# Mutations in a minibinder against a DUF3168 domain-containing protein

The binder covers an exposed β-strand of its target, the loop that follows it, and parts of the neighbouring strands. The target is a DUF3168 domain-containing protein from a Verrucomicrobiota bacterium.

Target sequence: MPETTTSGEQILEAVVAGPDGANRLFTVTGAANVQILASGDPDPVNPTWTFLVGPTLTRGQFYRAIAAASVASQGVSKRGVPSDYTVQINSVEADWDDESERVEVRVELFLSSSRATVNVNQLRYWVTILAQI

Starting binder, 94 residues: SNSPSISEAHQAVKAYVKGKGPTEDELRDLARKAIEEEAKKADPKSKHYHFNIELKGKNKGLAEIIVKKGSLDDMVDDLLDQLLVLAENLVANN

Co-folded model of the target and the binder:
């Protein structure tokens, strides 16, 4: 299965105190390049997209991740008449992914339009990862 | 998953945007086939069909097109409209 393409990832790492001694804290930012298209009048849709971020970690190293994301690039295309649309993020979750050994971000969107195609082309993400040294 | 028919419809729409055939009737036939393929495997409880298209080259990644279930003619119109938007987005990136 092809993965969502990401770009411009930056990782800041710090050493912090944790319950079992020193831990590593990663702040990870970047962009997920998506092509999510929906239309329909008036029913909304809630597409879910996932992508991998941050460094490779083993199961034992990973403690926790939290994430935020925003829509960085969106559009509306209409053949004919003016229309209304809504693009919003309903939820952003992050957790360690066993197969890739990286954190996976899951974004659920809310897309709605009236007589138009709405599209989302880029999400920007900010993820904090707490891991054992 | 990527269906052969949706990939074929995507390529056909890209050619159509460039003025290189196929005809509108051929586009509608391809869209209908893609919908029929998806209908065989889609969750009957869902209100929408989901089409995934693997993009290659410069725009490598995945595209998702979501079509509300309805009459076949309405779904064909919707799917073609969205494939046109996708094709236009990809041309703008070139």
């Amino acid at each position: 299965m092809p993965e969502t393409t990401t770009s411009g990832e930056q990782i800041l790492e710090a050493v912090v105190a944790g319950p079992d001694g020193a831990n590593r804290l990663f702040t990870v930012t970047g962009a997920a390049n998506v092509q999510i298209l929906a239309s329909g009048d008036p029913d909304p849709v809630n597409p879910t997209w996932t992508f991998l971020v941050g460094p490779t970690l083993t199961r034992g190293q990973f403690y926790r991740a939290i994430a935020a994301a925003s829509v960085a690039s969106q559009g509306v295309s209409k053949r004919g008449v003016p229309s209304d649309y809504t693009v919003q993020i309903n939820s952003v979750e992050a957790d360690w992914d066993d197969e890739s050994e990286r954190v996976e971000v899951r974004v659920e969107l809310f897309l709605s339009s009236s007589r138009a195609t709405v599209n989302v082309n880029q999400l920007r993400y900010w993820v904090t990862i707490l891991a054992q040294i | 998953s990527n269906s052969p028919s949706i990939s074929e419809a995507h390529q056909a729409v890209k050619a159509y945007v460039k003025g290189k055939g196929p005809t509108e009737d051929e586009l509608r036939d391809l869209a209908r086939k893609a919908i029929e393929e998806e209908a065989k495997k889609a969750d009957p409880k869902s209100k929408h069909y989901h089409f995934n298209i693997e993009l290659k080259g410069k725009n490598k990644g995945l595209a998702e097109i979501i079509v509300k279930k309805g009459s076949l003619d309405d779904m064909v119109d919707d799917l073609l409209d969205q494939l046109l938007v996708l094709a236009e987005n990809l041309v703008a990136n070139n």

The binder's second strand pairs with target Gln35 and Leu37 through backbone hydrogen bonds and extends toward the target loop from Ser39 to Pro47. Its third helix covers target Leu37 and reaches Ser77, Arg79 and Thr117. None of these binders was made or assayed; all structures and outcomes are computed. The starting design is the current lead until a variant displaces it.

1. Think of Leu84Tyr as roughly neutral for predicted binding. This third-helix leucine only grazes target Arg79, and tyrosine finds no lasting contact. The position seems peripheral enough to accept a ring, but the mutation is not retained.

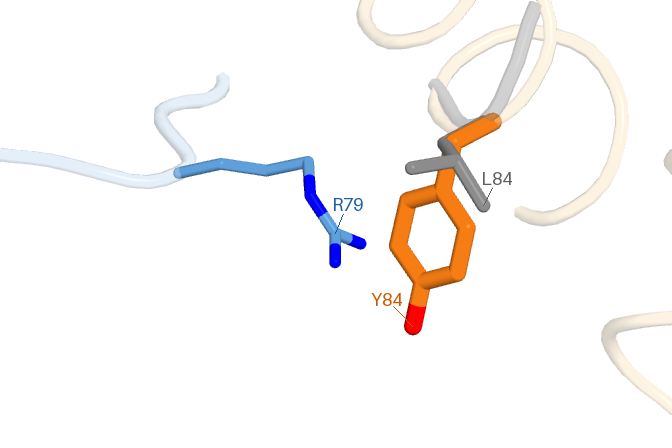
Leu84Tyr beside target Arg79, with the old side chain gray, the new one orange and target residues blue. Only one of the repeated predictions is pictured each time, with dashes for its possible hydrogen bonds; the text follows the consensus of the predictions, so the two can differ.

2. In terms of modelled binding, Val85Gly makes the binder far inferior to the current lead. Valine projects from the third helix onto target Leu37, Ser77 and Thr117, and without it no reliable complex emerges. Glycine removes that nonpolar cover and may also loosen the helix.

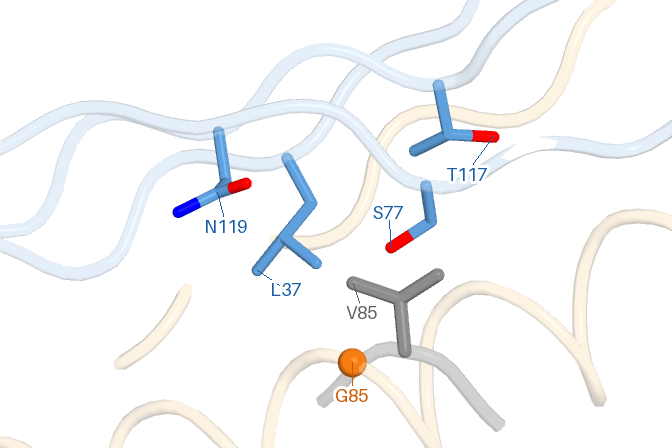
Val85Gly with target Leu37, Ser77, Thr117 and Asn119.

3. Per the model, Leu86Glu probably lowers affinity sharply. The third-helix leucine rests against target Gln35 and Leu37, whereas the variant cannot be placed with confidence. Burying a carboxylate beside a hydrophobic side chain is likely to be costly.

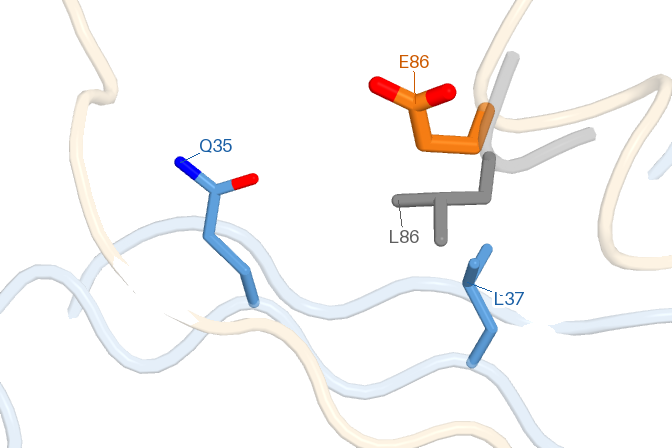
Leu86Glu with target Gln35 and Leu37.

4. Leu86Tyr is best regarded as a large downgrade to predicted binding. Leucine's fit against target Gln35 and Leu37 gives way to an uncertain arrangement. Tyrosine is uncharged, so its bulk or its hydroxyl may be responsible.

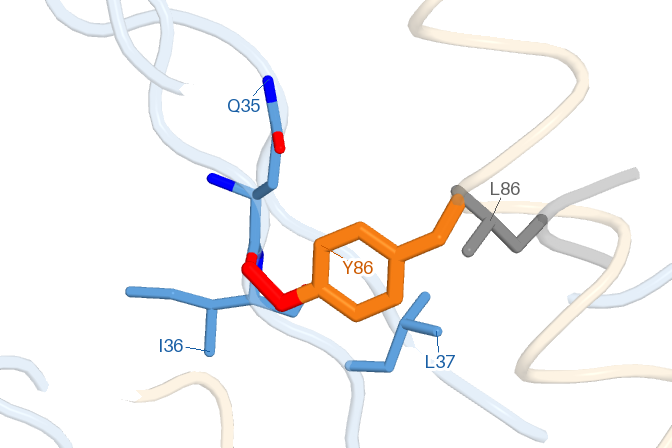
Leu86Tyr with target Gln35, Ile36 and Leu37.

5. Leu55Arg presumably leaves the binder inferior to the current lead in computed binding. This first-strand leucine only brushes target Gln35, yet with arginine the docking becomes doubtful. So light a contact explains little, although leucine might also support the binder's own fold.

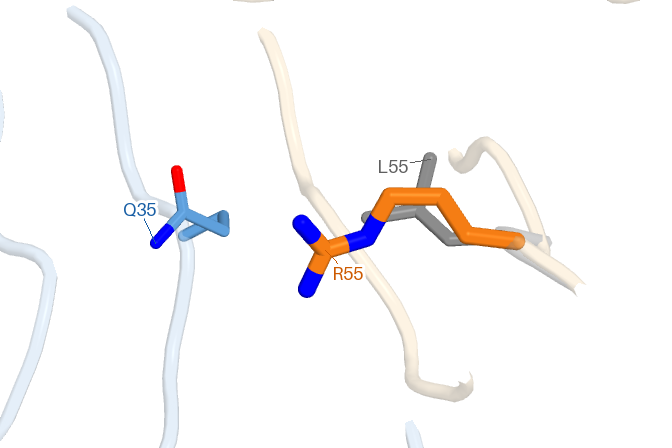
Leu55Arg beside target Gln35.

6. The model suggests that Ile66Val greatly reduces affinity. In the second strand, isoleucine pairs its backbone with target Leu37 and lies against Ala38, Val45 and Pro47. The variant has no dependable placement. Valine suits a strand equally well, so the missing carbon is probably needed to reach the target loop.

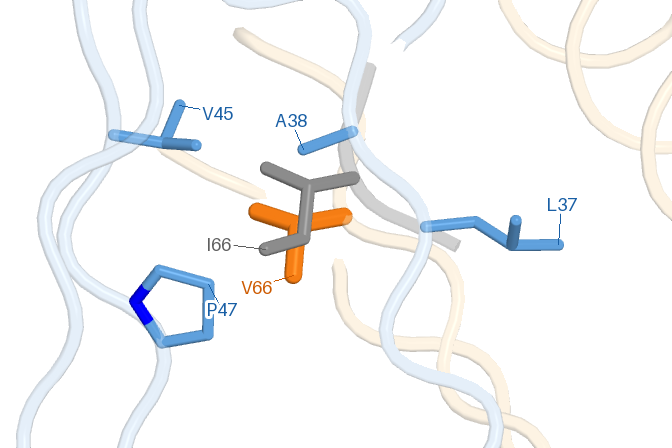
Ile66Val with target Leu37, Ala38, Val45 and Pro47.

7. Think of Leu86Phe as a downgrade to predicted binding, though a milder one than tyrosine. No well-defined interface replaces leucine's contacts with target Gln35 and Leu37. The comparison suggests that a ring fits poorly here and that a hydroxyl adds a further penalty.

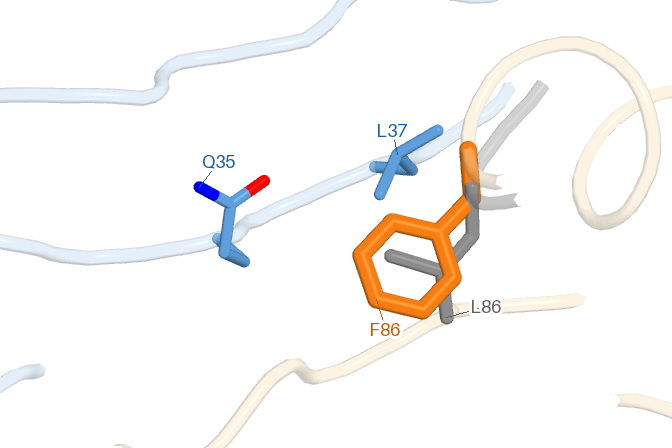
Leu86Phe with target Gln35 and Leu37.

8. For binding the target, Ala63Asp is expected to be far inferior to the current lead. The second-strand alanine sets its methyl group against target Gln35, while aspartate leaves the complex unresolved. A larger, charged residue with little preference for strands may disturb the pairing next to it.

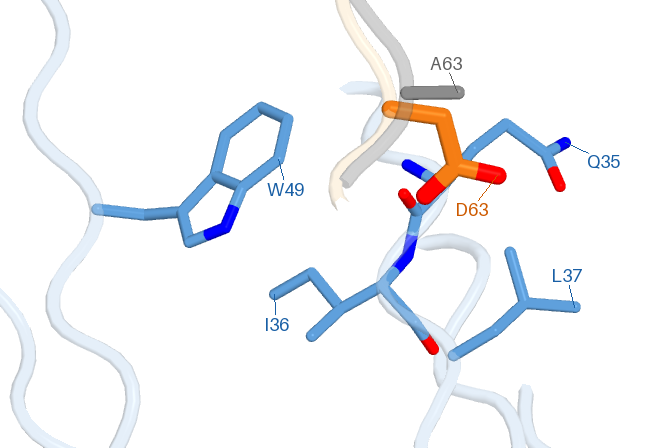
Ala63Asp laid onto the earlier design's pose, with target Gln35, Ile36, Leu37 and Trp49.

9. According to the model, Glu64Leu probably boosts affinity. Both residues join the second strand to target Gln35 and Leu37 through the backbone, and both lie against target Trp49. Leucine gives up a hydrogen bond to that tryptophan and adds contact with target Ile36, suggesting that this hydrophobic patch prefers a nonpolar partner. The variant becomes the current lead.

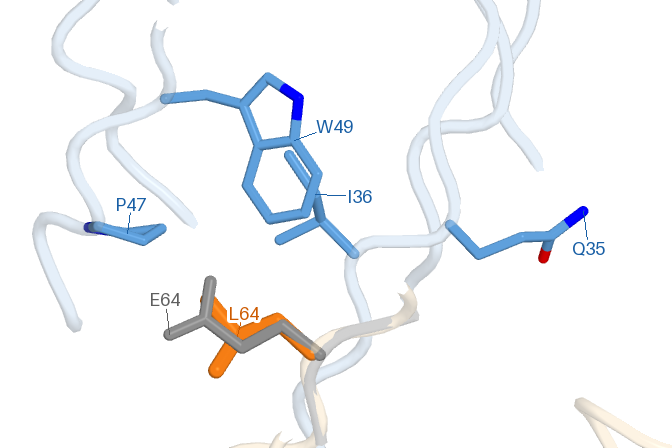
Glu64Leu with target Gln35, Ile36, Pro47 and Trp49.

10. Ile66Val, now in the Leu64 background, amounts to a downgrade in predicted binding. Valine keeps the pairing with target Leu37 and the contact with Ala38 but loses Val45 and Pro47, supporting the idea that it is too short. Elsewhere, binder Asp78 loses its hydrogen bond to target Ser39, and binder Gln82 meets target Thr117.

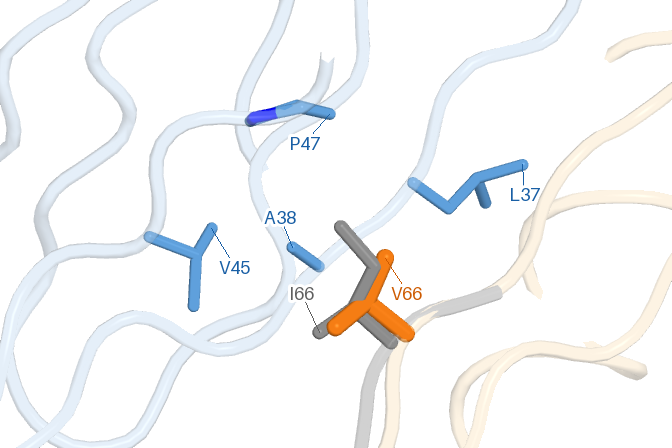
Ile66Val beside target Leu37, Ala38, Val45 and Pro47.

11. In terms of computed binding, Gly70Lys makes the binder inferior to the current lead. The loop glycine has no persistent target contact, and lysine only skims target Asp41. Binder Gln82 gains contact with target Thr117, but its hydrogen bond to the target Ala38 backbone disappears, as does that from binder Asp78 to target Ser39. Replacing a flexible glycine may shift the following helix.

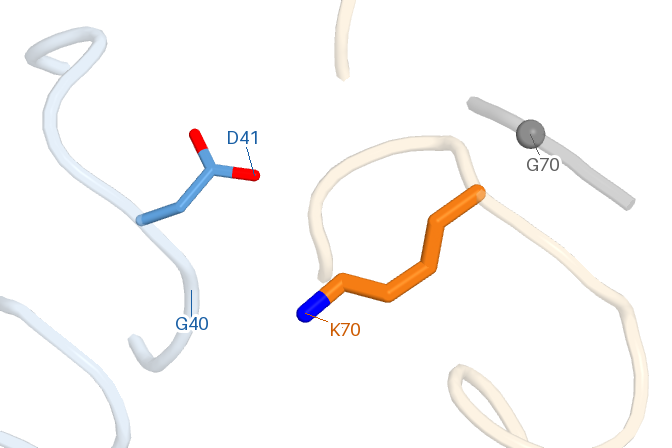
Gly70Lys with target Gly40 and Asp41.

12. Per the model, Leu62Lys probably raises affinity. This second-strand position stays against target Trp49 and exchanges target Pro2 for Met1. Lysine may lay its aliphatic stem on the ring while leaving its charge solvated. Binder Gln82 also reaches target Thr117, but poorer variants share that contact. The current lead is now Glu64Leu+Leu62Lys.

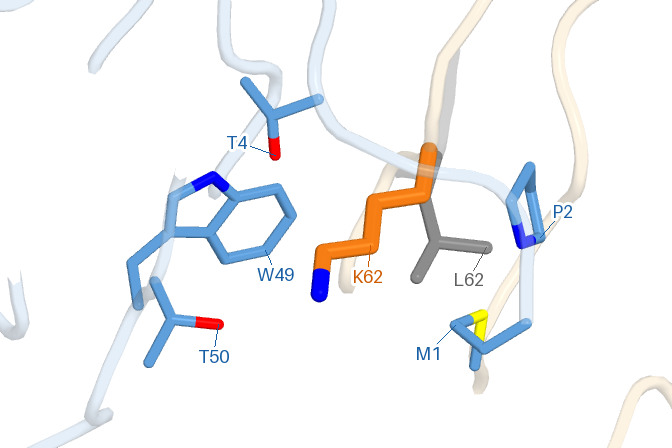
Leu62Lys with target Met1, Pro2, Thr4, Trp49 and Thr50.

13. Think of Ile66Phe as a severe downgrade to predicted binding. Phenylalanine retains all of isoleucine's target partners. Binder Lys47 and His48 gain contact with target Asp43, and binder Gln82 hydrogen-bonds to target Ser39, while binder Glu54 and Lys68 lose target Pro2 and Pro42, respectively. These exchanges do not explain so large a decline, though the ring may strain the fit.

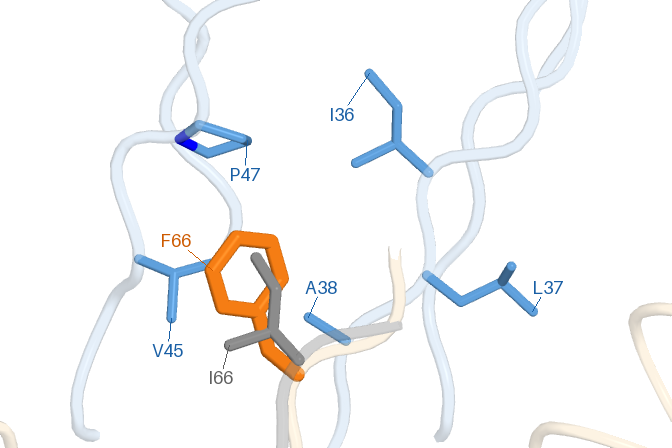
Ile66Phe with target Ile36, Leu37, Ala38, Val45 and Pro47.

14. Leu86Gln presumably makes the binder much inferior to the current lead in modelled binding. Where leucine covers target Gln35 and Leu37, glutamine yields no trustworthy complex. As glutamine is neutral, polarity even without charge appears unwelcome here.

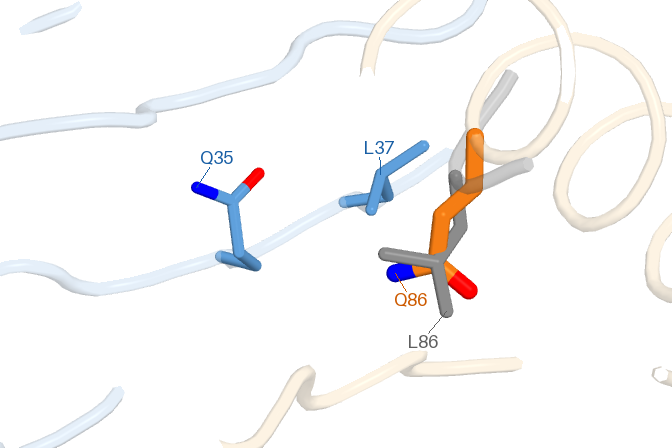
Leu86Gln with target Gln35 and Leu37.

15. The model indicates that Leu64Phe lowers affinity steeply. Leucine touches target Trp49 from within the paired strand, whereas the phenylalanine variant has no settled position. The ring may crowd the tryptophan and disrupt the backbone bonds to target Gln35 and Leu37.

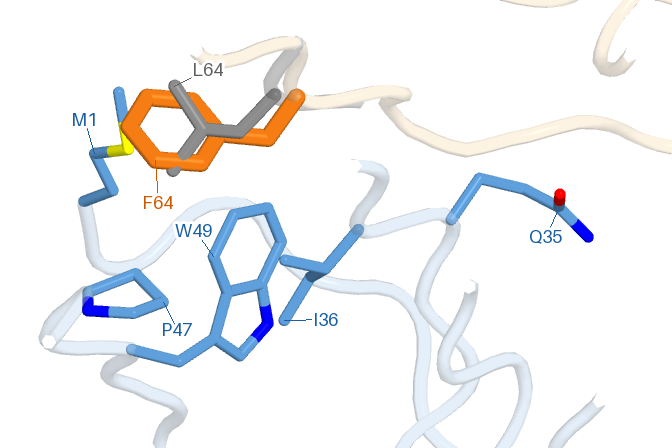
Leu64Phe with target Met1, Gln35, Ile36, Pro47 and Trp49.

16. Leu90His can be read as a major downgrade to expected binding. Late in the third helix, leucine makes only glancing contact with target Gln35, and histidine maintains none. That difference hardly accounts for the outcome; poorer packing within the binder is one possibility.

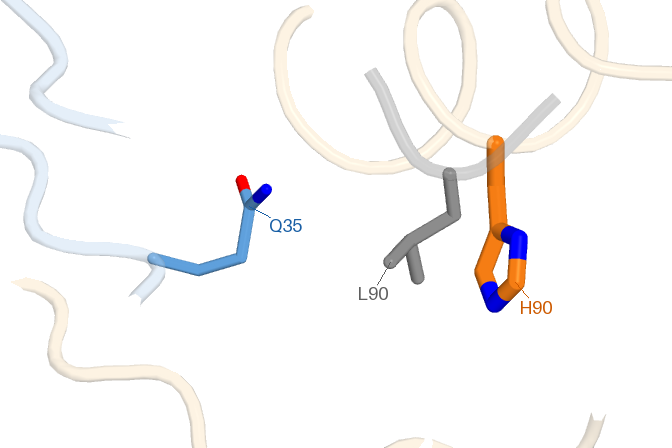
Leu90His beside target Gln35.

17. In terms of predicted binding, Lys68Asn makes the binder superior to the current lead. The second-strand lysine touches target Pro42 and forms a salt bridge with Asp43. Asparagine instead hydrogen-bonds to the backbone of target Asp41 and Asp43 and sits against Asp41 and Pro42, so its short amide may hold the loop more precisely. Binder Lys47 and His48 also engage target Asp43, while binder Ala63 and Ile66 lose target Gln35 and Ala38, respectively. The mutation is retained.

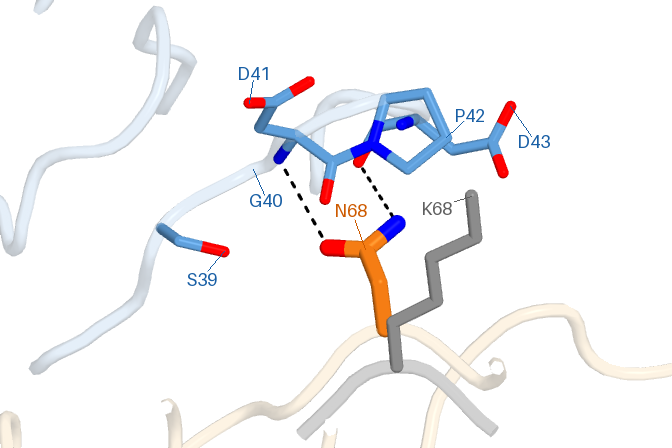
Lys68Asn with target Ser39, Gly40, Asp41, Pro42 and Asp43.

The best design overall is Leu62Lys+Glu64Leu+Lys68Asn, which has a confidently modelled interface and is predicted to bind far better than the starting binder.

Final sequence: SNSPSISEAHQAVKAYVKGKGPTEDELRDLARKAIEEEAKKADPKSKHYHFNIELKGKNKGKALIIVNKGSLDDMVDDLLDQLLVLAENLVANN

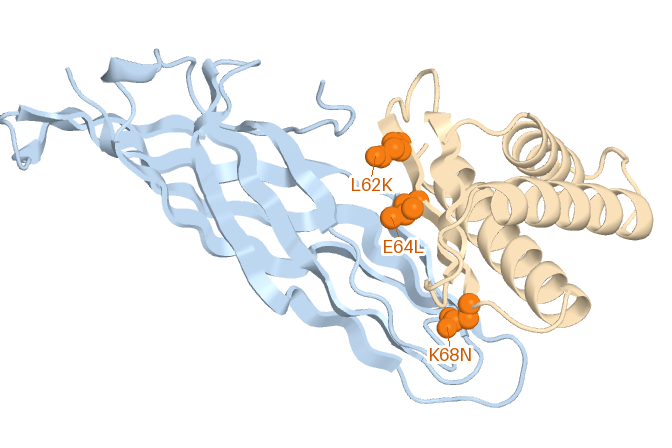
The final complex, with the target pale blue, the binder pale orange and the mutated side chains as orange spheres.

Against this target, the predictions favor a strand that pairs with target Gln35 and Leu37 through binder positions 64 and 66, with aliphatic side chains of closely matched size. Binder Leu64 suits target Trp49, binder Ile66 reaches target Val45 and Pro47, and binder Val85 and Leu86 cover target Leu37 from the helix. Polar residues are favored at the strand's ends: lysine at 62 beside the tryptophan, and asparagine at 68 to bond with the target loop's backbone.

The predictions disfavor aromatic rings at binder positions 64, 66 and 86, shortening at 66 or 85, aspartate at 63, and polar side chains at 86. They also favor keeping binder Leu55, Gly70 and Leu90, despite their limited direct contact with the target.